Designing an antibody against a Gilliamella Bro-N domain protein

How can an antibody grip a helical surface where greasy side chains sit among acidic ones? Nonpolar groups favor burial, while carboxylates need water or polar partners. This is the problem posed by a site on a Bro-N domain-containing protein from Gilliamella.

Target sequence, possibly one domain of the protein: MSNQLMFHSTVVQPVKRNNQIWITSTELSKLLQYADSKSVTKIYSRNKDEFTDKMTMVVKLTTNGINNSLRKKSVRIFSLRGAHLIAMFASTNVAKEVRKWLLDLADKEAGHSQTRKDMIEVNRTNLICLVHHMLWLNDFYIDNRLYDVFKMLGSNFGVRLHDHFGDGAFVASMFKQQLEKKQLRQV

Starting antibody variable domains: VH: QVQLKESGPGLVAPSQSLSITCTVSGFSLTSYYIHWVRQPPGKGLEWLGVINPSSLTLYNSALMSRVSISKDNSKSQVFLKMKSLQTDDTAMYYCARKDGYGYYFLTGIDYWGQGTSVTVSS VL: QAVVTQESALTTSPGETVTLTCRSSTGAVRPSKYANWVQEKPDHLFTGLIGGTGDRSPGVPARFSGSLIGDKAALTITGAQTEDEAIYFCALRISDSLVFGGGTKLTVL

The predicted pose of the binder on its target:
Amino acid sequence: MSNQLMFHSTVVQPVKRNNQIWITSTELSKLLQYADSKSVTKIYSRNKDEFTDKMTMVVKLTTNGINNSLRKKSVRIFSLRGAHLIAMFASTNVAKEVRKWLLDLADKEAGHSQTRKDMIEVNRTNLICLVHHMLWLNDFYIDNRLYDVFKMLGSNFGVRLHDHFGDGAFVASMFKQQLEKKQLRQV
Amino acid sequence: QVQLKESGPGLVAPSQSLSITCTVSGFSLTSYYIHWVRQPPGKGLEWLGVINPSSLTLYNSALMSRVSISKDNSKSQVFLKMKSLQTDDTAMYYCARKDGYGYYFLTGIDYWGQGTSVTVSS
Amino acid sequence: QAVVTQESALTTSPGETVTLTCRSSTGAVRPSKYANWVQEKPDHLFTGLIGGTGDRSPGVPARFSGSLIGDKAALTITGAQTEDEAIYFCALRISDSLVFGGGTKLTVL
């Protein structure tokens, strides 16, 4: 229920990806009051050069199939930016109102979260603590030869853990470098 | 076959910026770390930084205000950019690959480019 | 400021066993320093030999081995050959950076 969007009396089922709202080409045709549900796909096809991969993509969604089966179907979706660009090419009477509604919705999402590229604010001391423990665990694992211990036990835990420790140590080292950089600038 | 090849400007004036391109073949940048290393004339090797498969970067802390690494996976290219060059930035510049295993990112460097010479002189 | 120290030069003969060492100013070379060994031959030809203390890169001859000896990393060449004449660099992880030693020039006479 709370995952529906309303424009006047039109109900829209958004697709959420990466904490962003996306709208299917079919739902956007409905919003723009096109009789043909493929009208948005035609607009996109004529103007492909103006769209980036941040504006539109094809995804597989579960839909109702024939004979009561659930199917994955390839569906084109548009971000709020992509949907707005489609509405700029639209010639329907409601297109101007739909553009305004999409901009208002984007403002609400921005005001609700100032996250760009899925950014969040974190406590500096908590991040320092996490970084310390991650690097310590990586050092302990390799310094105590736990990879070799797991091999001697016939376990694949060493292989499974190597990638996690390596990737975790990279991200931890990256944060450590960023934390040191900010500290130097504040002095 | 695994290859890395550096291409740079050769001569750069002091205070200007450097751009070097590493073109790779025989592997995908989406699966491998790429390191940058330089060697000043008659001196040893100095690590500049690394870029991972997800385009995250880590730099030599002494140089991190001046160094930037990026890549274009579709072109199989890794880019080194340095700003505010001085004469002591004169060196051979190399890109090098970490192997594709999940071992620690500062080790397992196997293939090196042949290097490109950069001279900083007015 | 961390320093990685290697012998400046070593001389050996074909068929002999020679060991190059790598020391850190920050303490013992534990496995978490991830000792690397790299060979430089004439015309700036760099080849990775050893990673993670003792993990030989594919195609590297079995006469090259890496280990920890006391507080140092070591590269041992068992049965040195004339083509092994080169400069050998070690590199250690120190404070999440890679720090190279000054290199050891190995002469095979």
């Amino acid at each position: 229920m709370s995952n529906q969007l309303m424009f006047h009396s039109t109900v829209v089922q958004p697709v959420k990806r990466n904490n962003q709202i996306w709208i299917t080409s079919t739902e956007l045709s409905k919003l723009l009051q096109y009789a043909d549900s493929k009208s948005v796909t035609k607009i996109y096809s004529r103007n492909k050069d103006e769209f980036t991969d941040k504006m539109t993509m094809v995804v597989k969604l579960t839909t109702n199939g024939i004979n009561n089966s659930l199917r994955k179907k390839s569906v084109r979706i548009f971000s709020l930016r992509g949907a707005h660009l489609i509405a700029m090419f639209a010639s329907t009477n409601v297109a101007k109102e739909v553009r305004k509604w999409l901009l208002d919705l984007a403002d609400k999402e921005a005001g609700h979260s100032q996250t760009r590229k899925d950014m969040i604010e974190v406590n500096r001391t908590n991040l320092i603590c996490l970084v310390h423990h991650m690097l310590w665990l990586n050092d302990f694992y390799i310094d105590n030869r736990l990879y070799d211990v797991f091999k001697m036990l016939g376990s694949n835990f060493g292989v499974r853990l190597h990638d996690h420790f390596g990737d975790g140590a990279f991200v931890a080292s990256m944060f450590k470098q960023q934390l040191e950089k900010k500290q130097l600038r504040q002095v | 076959q695994v290859q890395l090849k550096e291409s740079g400007p050769g001569l750069v004036a002091p205070s200007q910026s450097l751009s070097i391109t590493c073109t790779v073949s025989g592997f995908s940048l989406t699966s491998y770390y790429i390191h940058w290393v330089r060697q000043p004339p008659g001196k040893g090797l100095e690590w500049l930084g690394v870029i991972n498969p997800s385009s995250l970067t880590l730099y030599n802390s002494a140089l991190m205000s001046r160094v930037s690494i990026s890549k274009d996976n579709s072109k199989s290219q890794v880019f080194l950019k340095m700003k505010s060059l001085q004469t002591d930035d004169t060196a051979m510049y190399y890109c090098a690959r970490k192997d594709g295993y999940g071992y620690y990112f500062l080790t397992g460097i196997d293939y090196w480019g042949q290097g490109t010479s950069v001279t900083v002189s007015s | 400021q961390a320093v990685v120290t290697q012998e400046s030069a070593l001389t050996t003969s074909p068929g002999e066993t020679v060991t190059l060492t790598c020391r850190s100013s920050t303490g013992a070379v534990r496995p978490s320093k991830y000792a690397n060994w790299v060979q430089e031959k004439p015309d700036h030809l760099f080849t990775g030999l050893i990673g993670g203390t003792g993990d030989r890169s594919p195609g590297v001859p079995a006469r090259f081995s890496g280990s920890l000896i006391g507080d140092k990393a070591a590269l041992t060449i068992t049965g040195a050959q004339t083509e092994d004449e080169a400069i050998y660099f070690c590199a250690l992880r120190i404070s999440d950076s890679l720090v190279f030693g000054g290199g050891t020039k190995l002469t095979v006479l």

All structures and outcomes here are computer predictions, untested by experiment. Antibody residues carry HC (heavy chain) or LC (light chain), and unprefixed residues belong to the target. Numbering runs sequentially along each chain, not by an antibody scheme.

Initially, heavy-chain loops surround Phe170, while light-chain loops meet Asp139, Ile142 and Asp143. Each design is made from, and compared with, the best design so far.

What does LC R30K/P31R do in CDR-L1? LC Arg30 forms a salt bridge with Asp143, and LC Pro31 rests against Ile142 and Asp143. The predicted effect is neutral. The lysine touches Asp143 without the bridge, and the new arginine adds a backbone hydrogen bond there but lies near the like-charged Arg145. HC Tyr33 also loses its hydrogen bond to Asp167. Gains and losses may cancel.

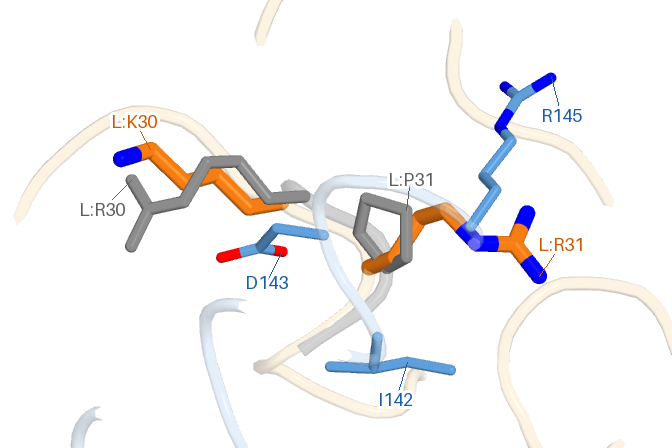
LC R30K/P31R near Ile142, Asp143 and Arg145, with old side chains gray, new ones orange and target residues blue. Dashes in these pictures mark polar contacts in a single prediction; the text goes by what most predictions agree on, which may be fewer bonds.

How does CDR-H2 respond to HC L56F/L58R? Both leucines touch Phe170, with HC Leu56 also reaching Met174 and HC Leu58 reaching Ser173 and Gln177. The predicted effect is strongly negative. No reliable binding arrangement emerges. Extra bulk or a charge beside Phe170 could be responsible.

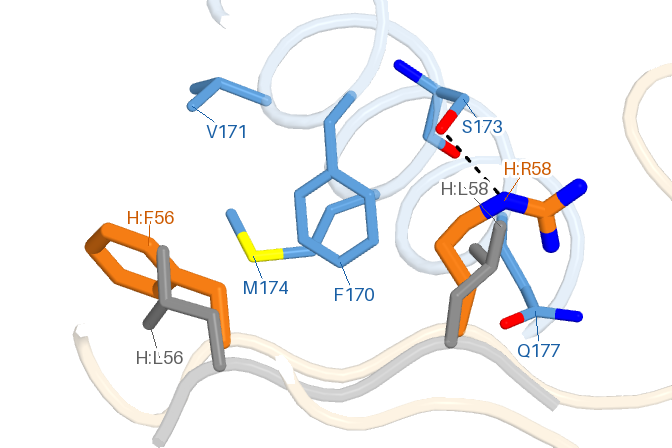
HC L56F/L58R with Phe170, Ser173, Met174 and Gln177.

What happens with HC Y59F and LC D96P? HC Tyr59 hydrogen bonds to Gln177 through its backbone, while LC Asp96 in CDR-L3 hydrogen bonds to Ser173 and pairs with Lys176. Little change is expected. The backbone bond survives, needing no hydroxyl. The proline lies against Ser173, Lys176 and Gln177, and the LC Ser95 backbone now bonds to Lys176, perhaps compensating for the lost charge pair.

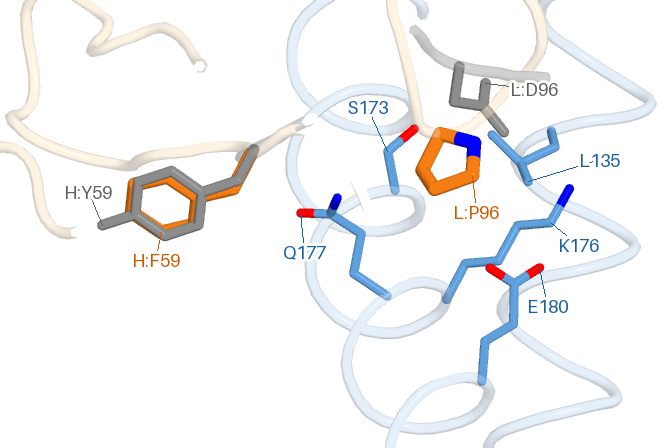
HC Y59F and LC D96P near Ser173, Lys176 and Gln177.

What about LC S32V/Y34A in CDR-L1? LC Ser32 touches Asp139 and hydrogen bonds to Asp143 through both side chain and backbone. LC Tyr34 bonds to Asn138 and touches Ile142. The prediction stays about level. Valine retains the backbone bond, alanine makes no lasting contact, and LC Ser95 gains a bond to Lys176. Neither original side chain appears indispensable.

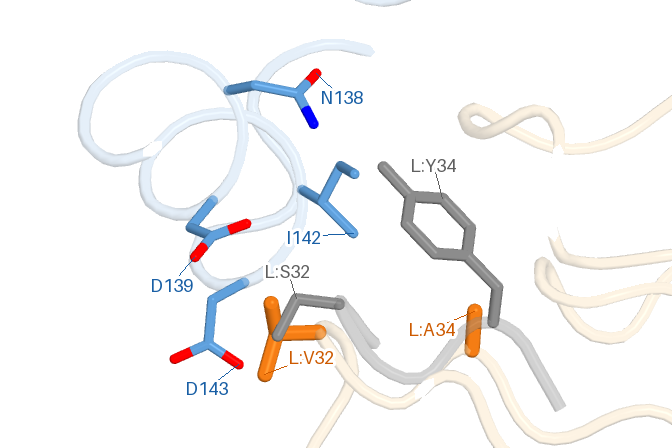
LC S32V/Y34A beside Asn138, Asp139, Ile142 and Asp143.

Where does HC N52F with LC D96N lead? HC Asn52 in CDR-H2 sits against Phe170, and LC Asp96 engages Ser173 and Lys176. This pair is expected to hurt badly. The complex cannot be placed with confidence. Since an earlier design tolerates losing the aspartate, crowding by the new phenylalanine is the likelier cause.

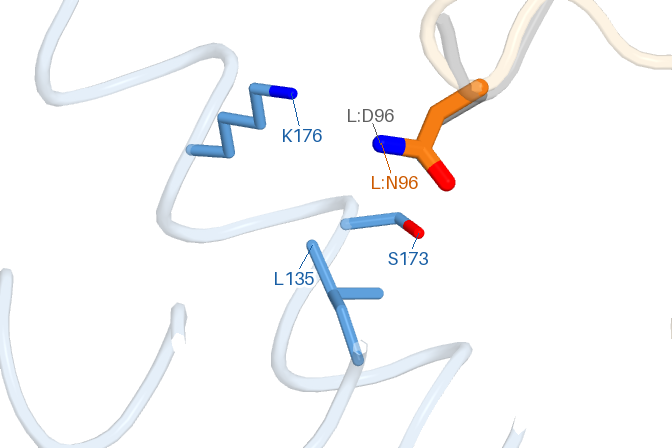
LC D96N with Leu135, Ser173 and Lys176.

How does HC N52R with LC S32A fare? These replace the asparagine against Phe170 and the serine bonded to Asp143. The predicted effect is sharply negative, and the model settles on no convincing complex. The serine hydroxyl is dispensable in the valine design, so suspicion again falls on a large side chain at HC 52, though neither mutation is tested alone.

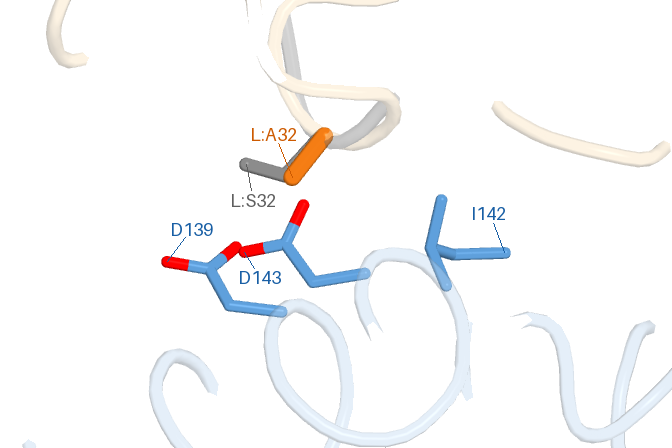
LC S32A with Asp139, Ile142 and Asp143.

What follows from HC L58D with LC S32L? The original leucine covers Phe170, Ser173 and Gln177, and the serine sits by Asp139 and Asp143. A large loss is predicted, with no dependable binding geometry. A carboxylate may be costly to bury beside Phe170, and leucine may be too bulky between the aspartates.

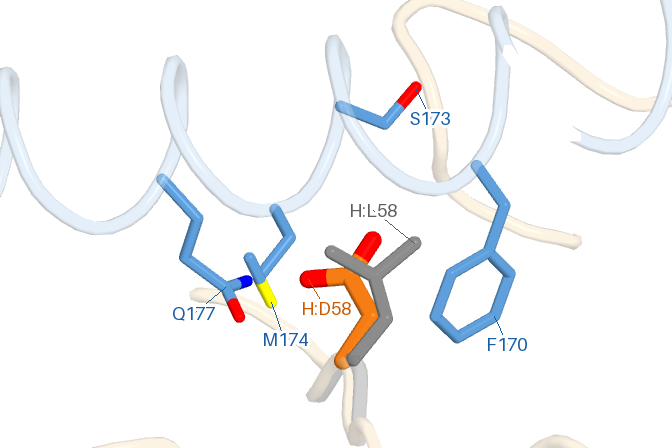
HC L58D near Phe170, Ser173, Met174 and Gln177, with the variant overlaid on the earlier design's pose.

What comes of LC R30L/D96W? The original residues form salt bridges with Asp143 and Lys176, respectively. The mutations are expected to hurt. Both replacements still touch those partners, but the bridges disappear, as does the LC Tyr34 bond to Asn138. Each bridge is lost harmlessly in an earlier design, so losing both, or placing large greasy groups beside charges, may be the trouble.

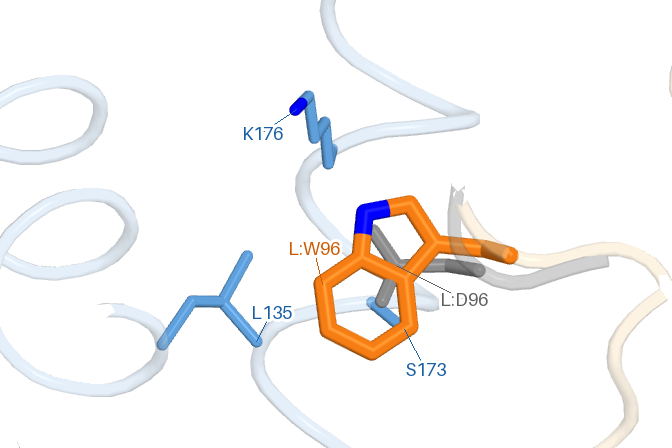
LC D96W beside Leu135, Ser173 and Lys176.

How does HC N52A/Y59E affect CDR-H2? The asparagine touches Phe170, and the tyrosine backbone bonds to Gln177. The predicted effect is negative. Both contacts persist, but HC Val50 leaves Phe170 and HC Tyr33 loses its bond to Asp167. The enclosure around Phe170 may loosen, suggesting that a smaller residue at HC 52 is no safe choice either.

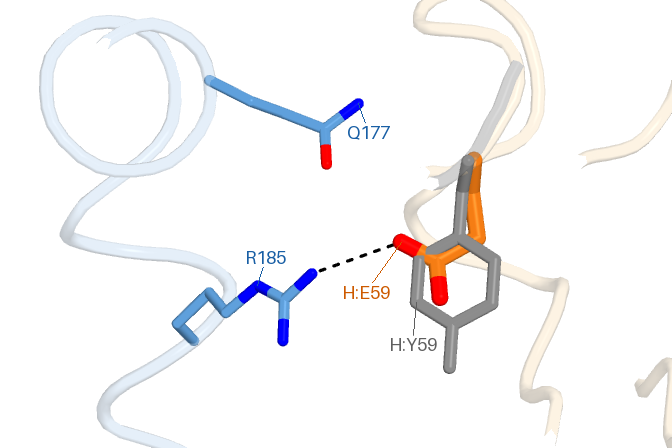
HC Y59E with Gln177 and Arg185.

What does HC L58Q/F105Y bring? The leucine contacts Phe170, Ser173 and Gln177, while HC Phe105 in CDR-H3 lies against Ala169 and Phe170. This design is expected to hurt binding. Glutamine bonds to the Met174 backbone but gives up Phe170 and Gln177, and tyrosine bonds to Ser173 but leaves Ala169. The new hydrogen bonds apparently do not repay the lost packing.

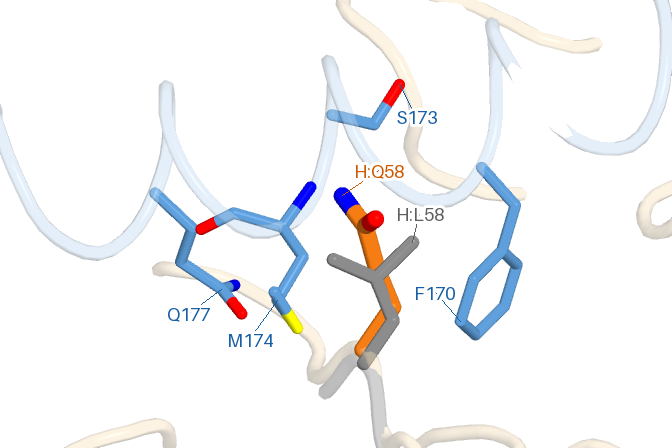
HC L58Q among Phe170, Ser173, Met174 and Gln177.

How does CDR-L1 take LC P31N/S32D? The proline touches Ile142 and Asp143, and the serine touches Asp139 and bonds to Asp143. The predicted effect is heavily negative. No trustworthy complex forms in the model. Repulsion is a plausible reason, because the new aspartate would sit beside two of the target's own.

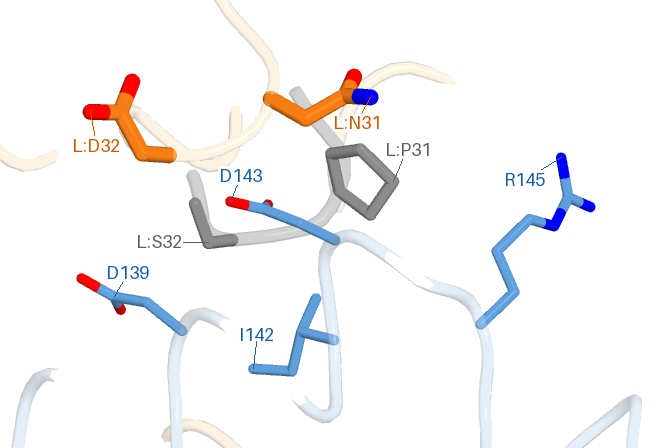
LC P31N/S32D near Asp139, Ile142, Asp143 and Arg145.

What results from HC F105N with LC R93N? The phenylalanine touches Ala169 and Phe170, and the CDR-L3 arginine forms a salt bridge with Asp139. The predicted effect is negligible. HC Asn105 touches His162 instead, and LC Asn93 has no stable partner. Meanwhile, HC Tyr104 gains contact with Phe170 and a hydrogen bond to Ser173, possibly covering for its neighbor.

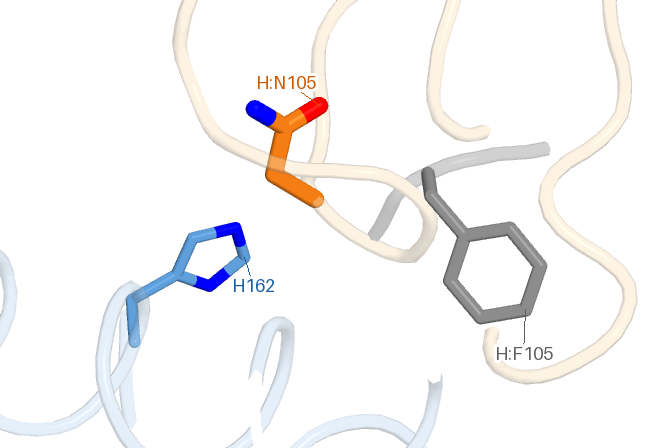
HC F105N near His162, with the old binder overlaid on the new pose.

What happens with HC G102P and LC P31R? The CDR-H3 glycine only grazes Gly166, while the light-chain proline touches Ile142 and Asp143. The pair is expected to make little difference. The new proline merely brushes His162 and Asp163. Arginine again gains a backbone bond to Asp143 while approaching Arg145, a trade that may balance out.

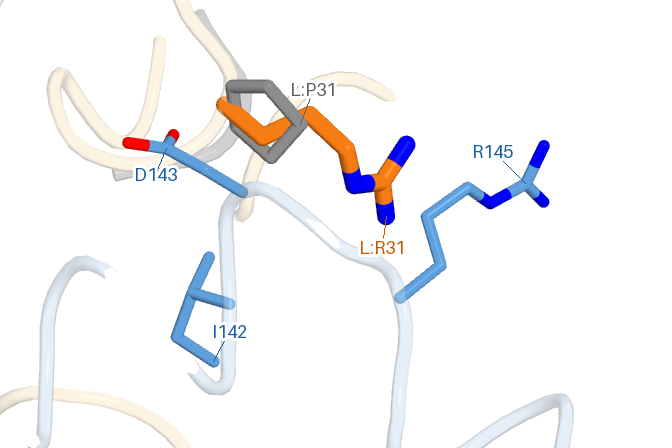
LC P31R with Ile142, Asp143 and Arg145.

What does HC Y103G/F105P do to CDR-H3? The tyrosine lies against Ile142 and His162, and the phenylalanine against Ala169 and Phe170. The predicted effect is positive, and this becomes the best design so far. The glycine backbone bonds to Asp163, and proline keeps contact with Phe170, although HC Leu56 leaves it. HC Tyr104 again picks up Phe170 and Ser173. That shift also occurs without benefit in the F105N design, so the backbone bond or a better loop shape may matter, with credit belonging to the pair.

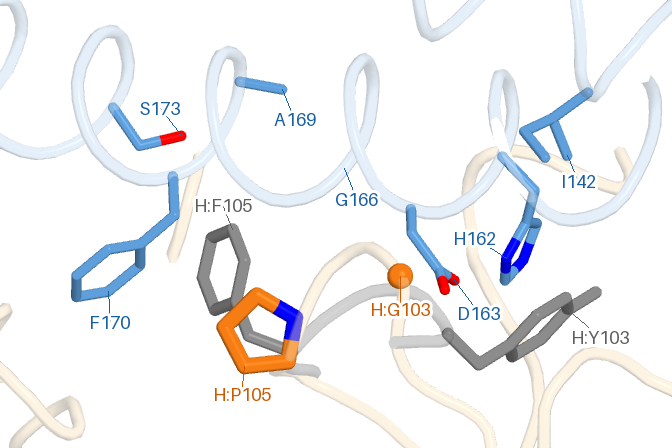
HC Y103G/F105P near Ile142, His162, Asp163, Ala169, Phe170 and Ser173.

With those mutations in place, what about HC I109L and LC G54N? Neither original residue, in CDR-H3 and CDR-L2 respectively, touches the target consistently. The pair is expected to help, and it is carried forward. The replacements make no steady contact either, though LC Pro31 now reaches Arg145. The contacts do not explain the gain, which might reflect altered loop support.

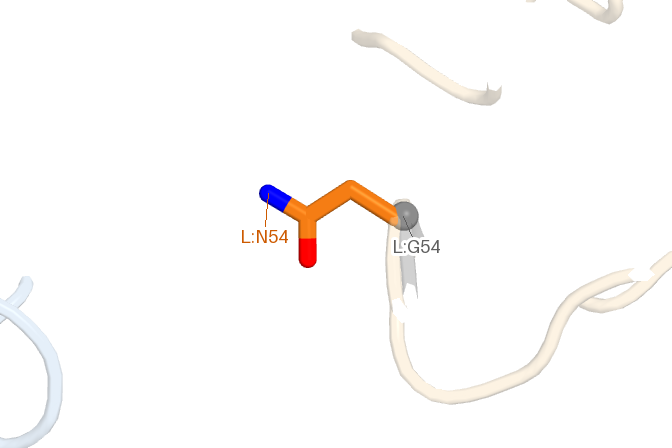
LC G54N, with no target residue close enough to be drawn.

How does this updated design respond to HC Y33W with LC P31V? The CDR-H1 tyrosine bonds to Asp167 and touches Phe170, and the proline meets Ile142, Asp143 and Arg145. The predicted effect is strongly negative. Tryptophan keeps Phe170 but loses the hydrogen bond, while valine touches Ile142 and Arg145 and bonds to Asp143 through its backbone. Other designs lose the Asp167 bond without penalty, so the contacts leave this large drop unexplained.

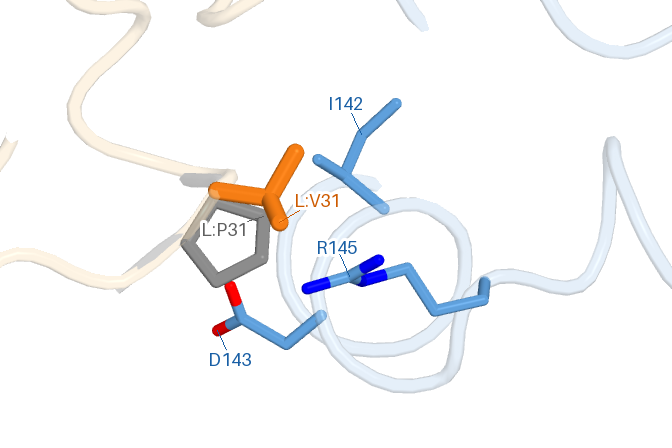
LC P31V beside Ile142, Asp143 and Arg145.

The best design overall combines HC Y103G/F105P/I109L with LC G54N. It is predicted to be far better than the start, although its modelled interface is only moderately certain.

Its sequences are: VH: QVQLKESGPGLVAPSQSLSITCTVSGFSLTSYYIHWVRQPPGKGLEWLGVINPSSLTLYNSALMSRVSISKDNSKSQVFLKMKSLQTDDTAMYYCARKDGYGGYPLTGLDYWGQGTSVTVSS VL: QAVVTQESALTTSPGETVTLTCRSSTGAVRPSKYANWVQEKPDHLFTGLIGGTNDRSPGVPARFSGSLIGDKAALTITGAQTEDEAIYFCALRISDSLVFGGGTKLTVL

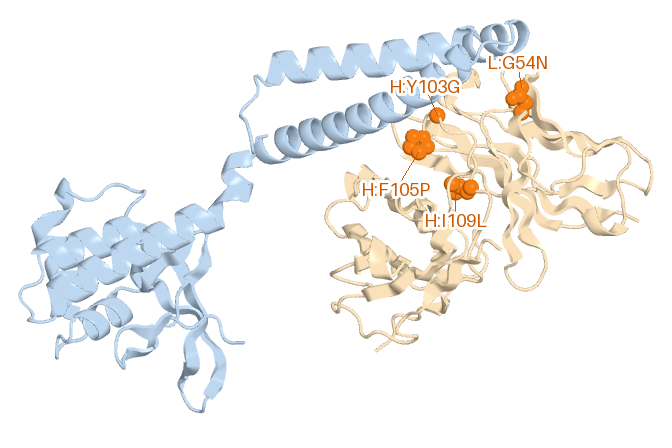
The whole final complex, with the target pale blue, the binder pale orange and side chains that differ from the start as orange spheres.

What, then, does this target want? The predictions favor a close, largely nonpolar enclosure around Phe170, built from HC Tyr33, Val50, Asn52, Leu58, Tyr104 and Pro105, with HC Leu56 on Met174. They favor keeping the compact asparagine at HC 52 and the leucine at HC 58, since every design replacing either fares worse, always alongside another mutation. In CDR-H3, they favor glycine and proline flanking HC Tyr104, with the backbone bonding to His162 and Asp163 and the tyrosine reaching Ser173. HC Leu109 and LC Asn54 are favored together, without direct contact.

At the acidic patch, the predictions favor LC Pro31 against Ile142 and a small, uncharged residue such as serine at LC 32, with its backbone bonded to Asp143. Individual salt bridges appear negotiable. The changes to avoid are extra bulk or charge around Phe170, an acidic side chain facing Asp139 and Asp143, and large greasy replacements at LC 30 and LC 96 together.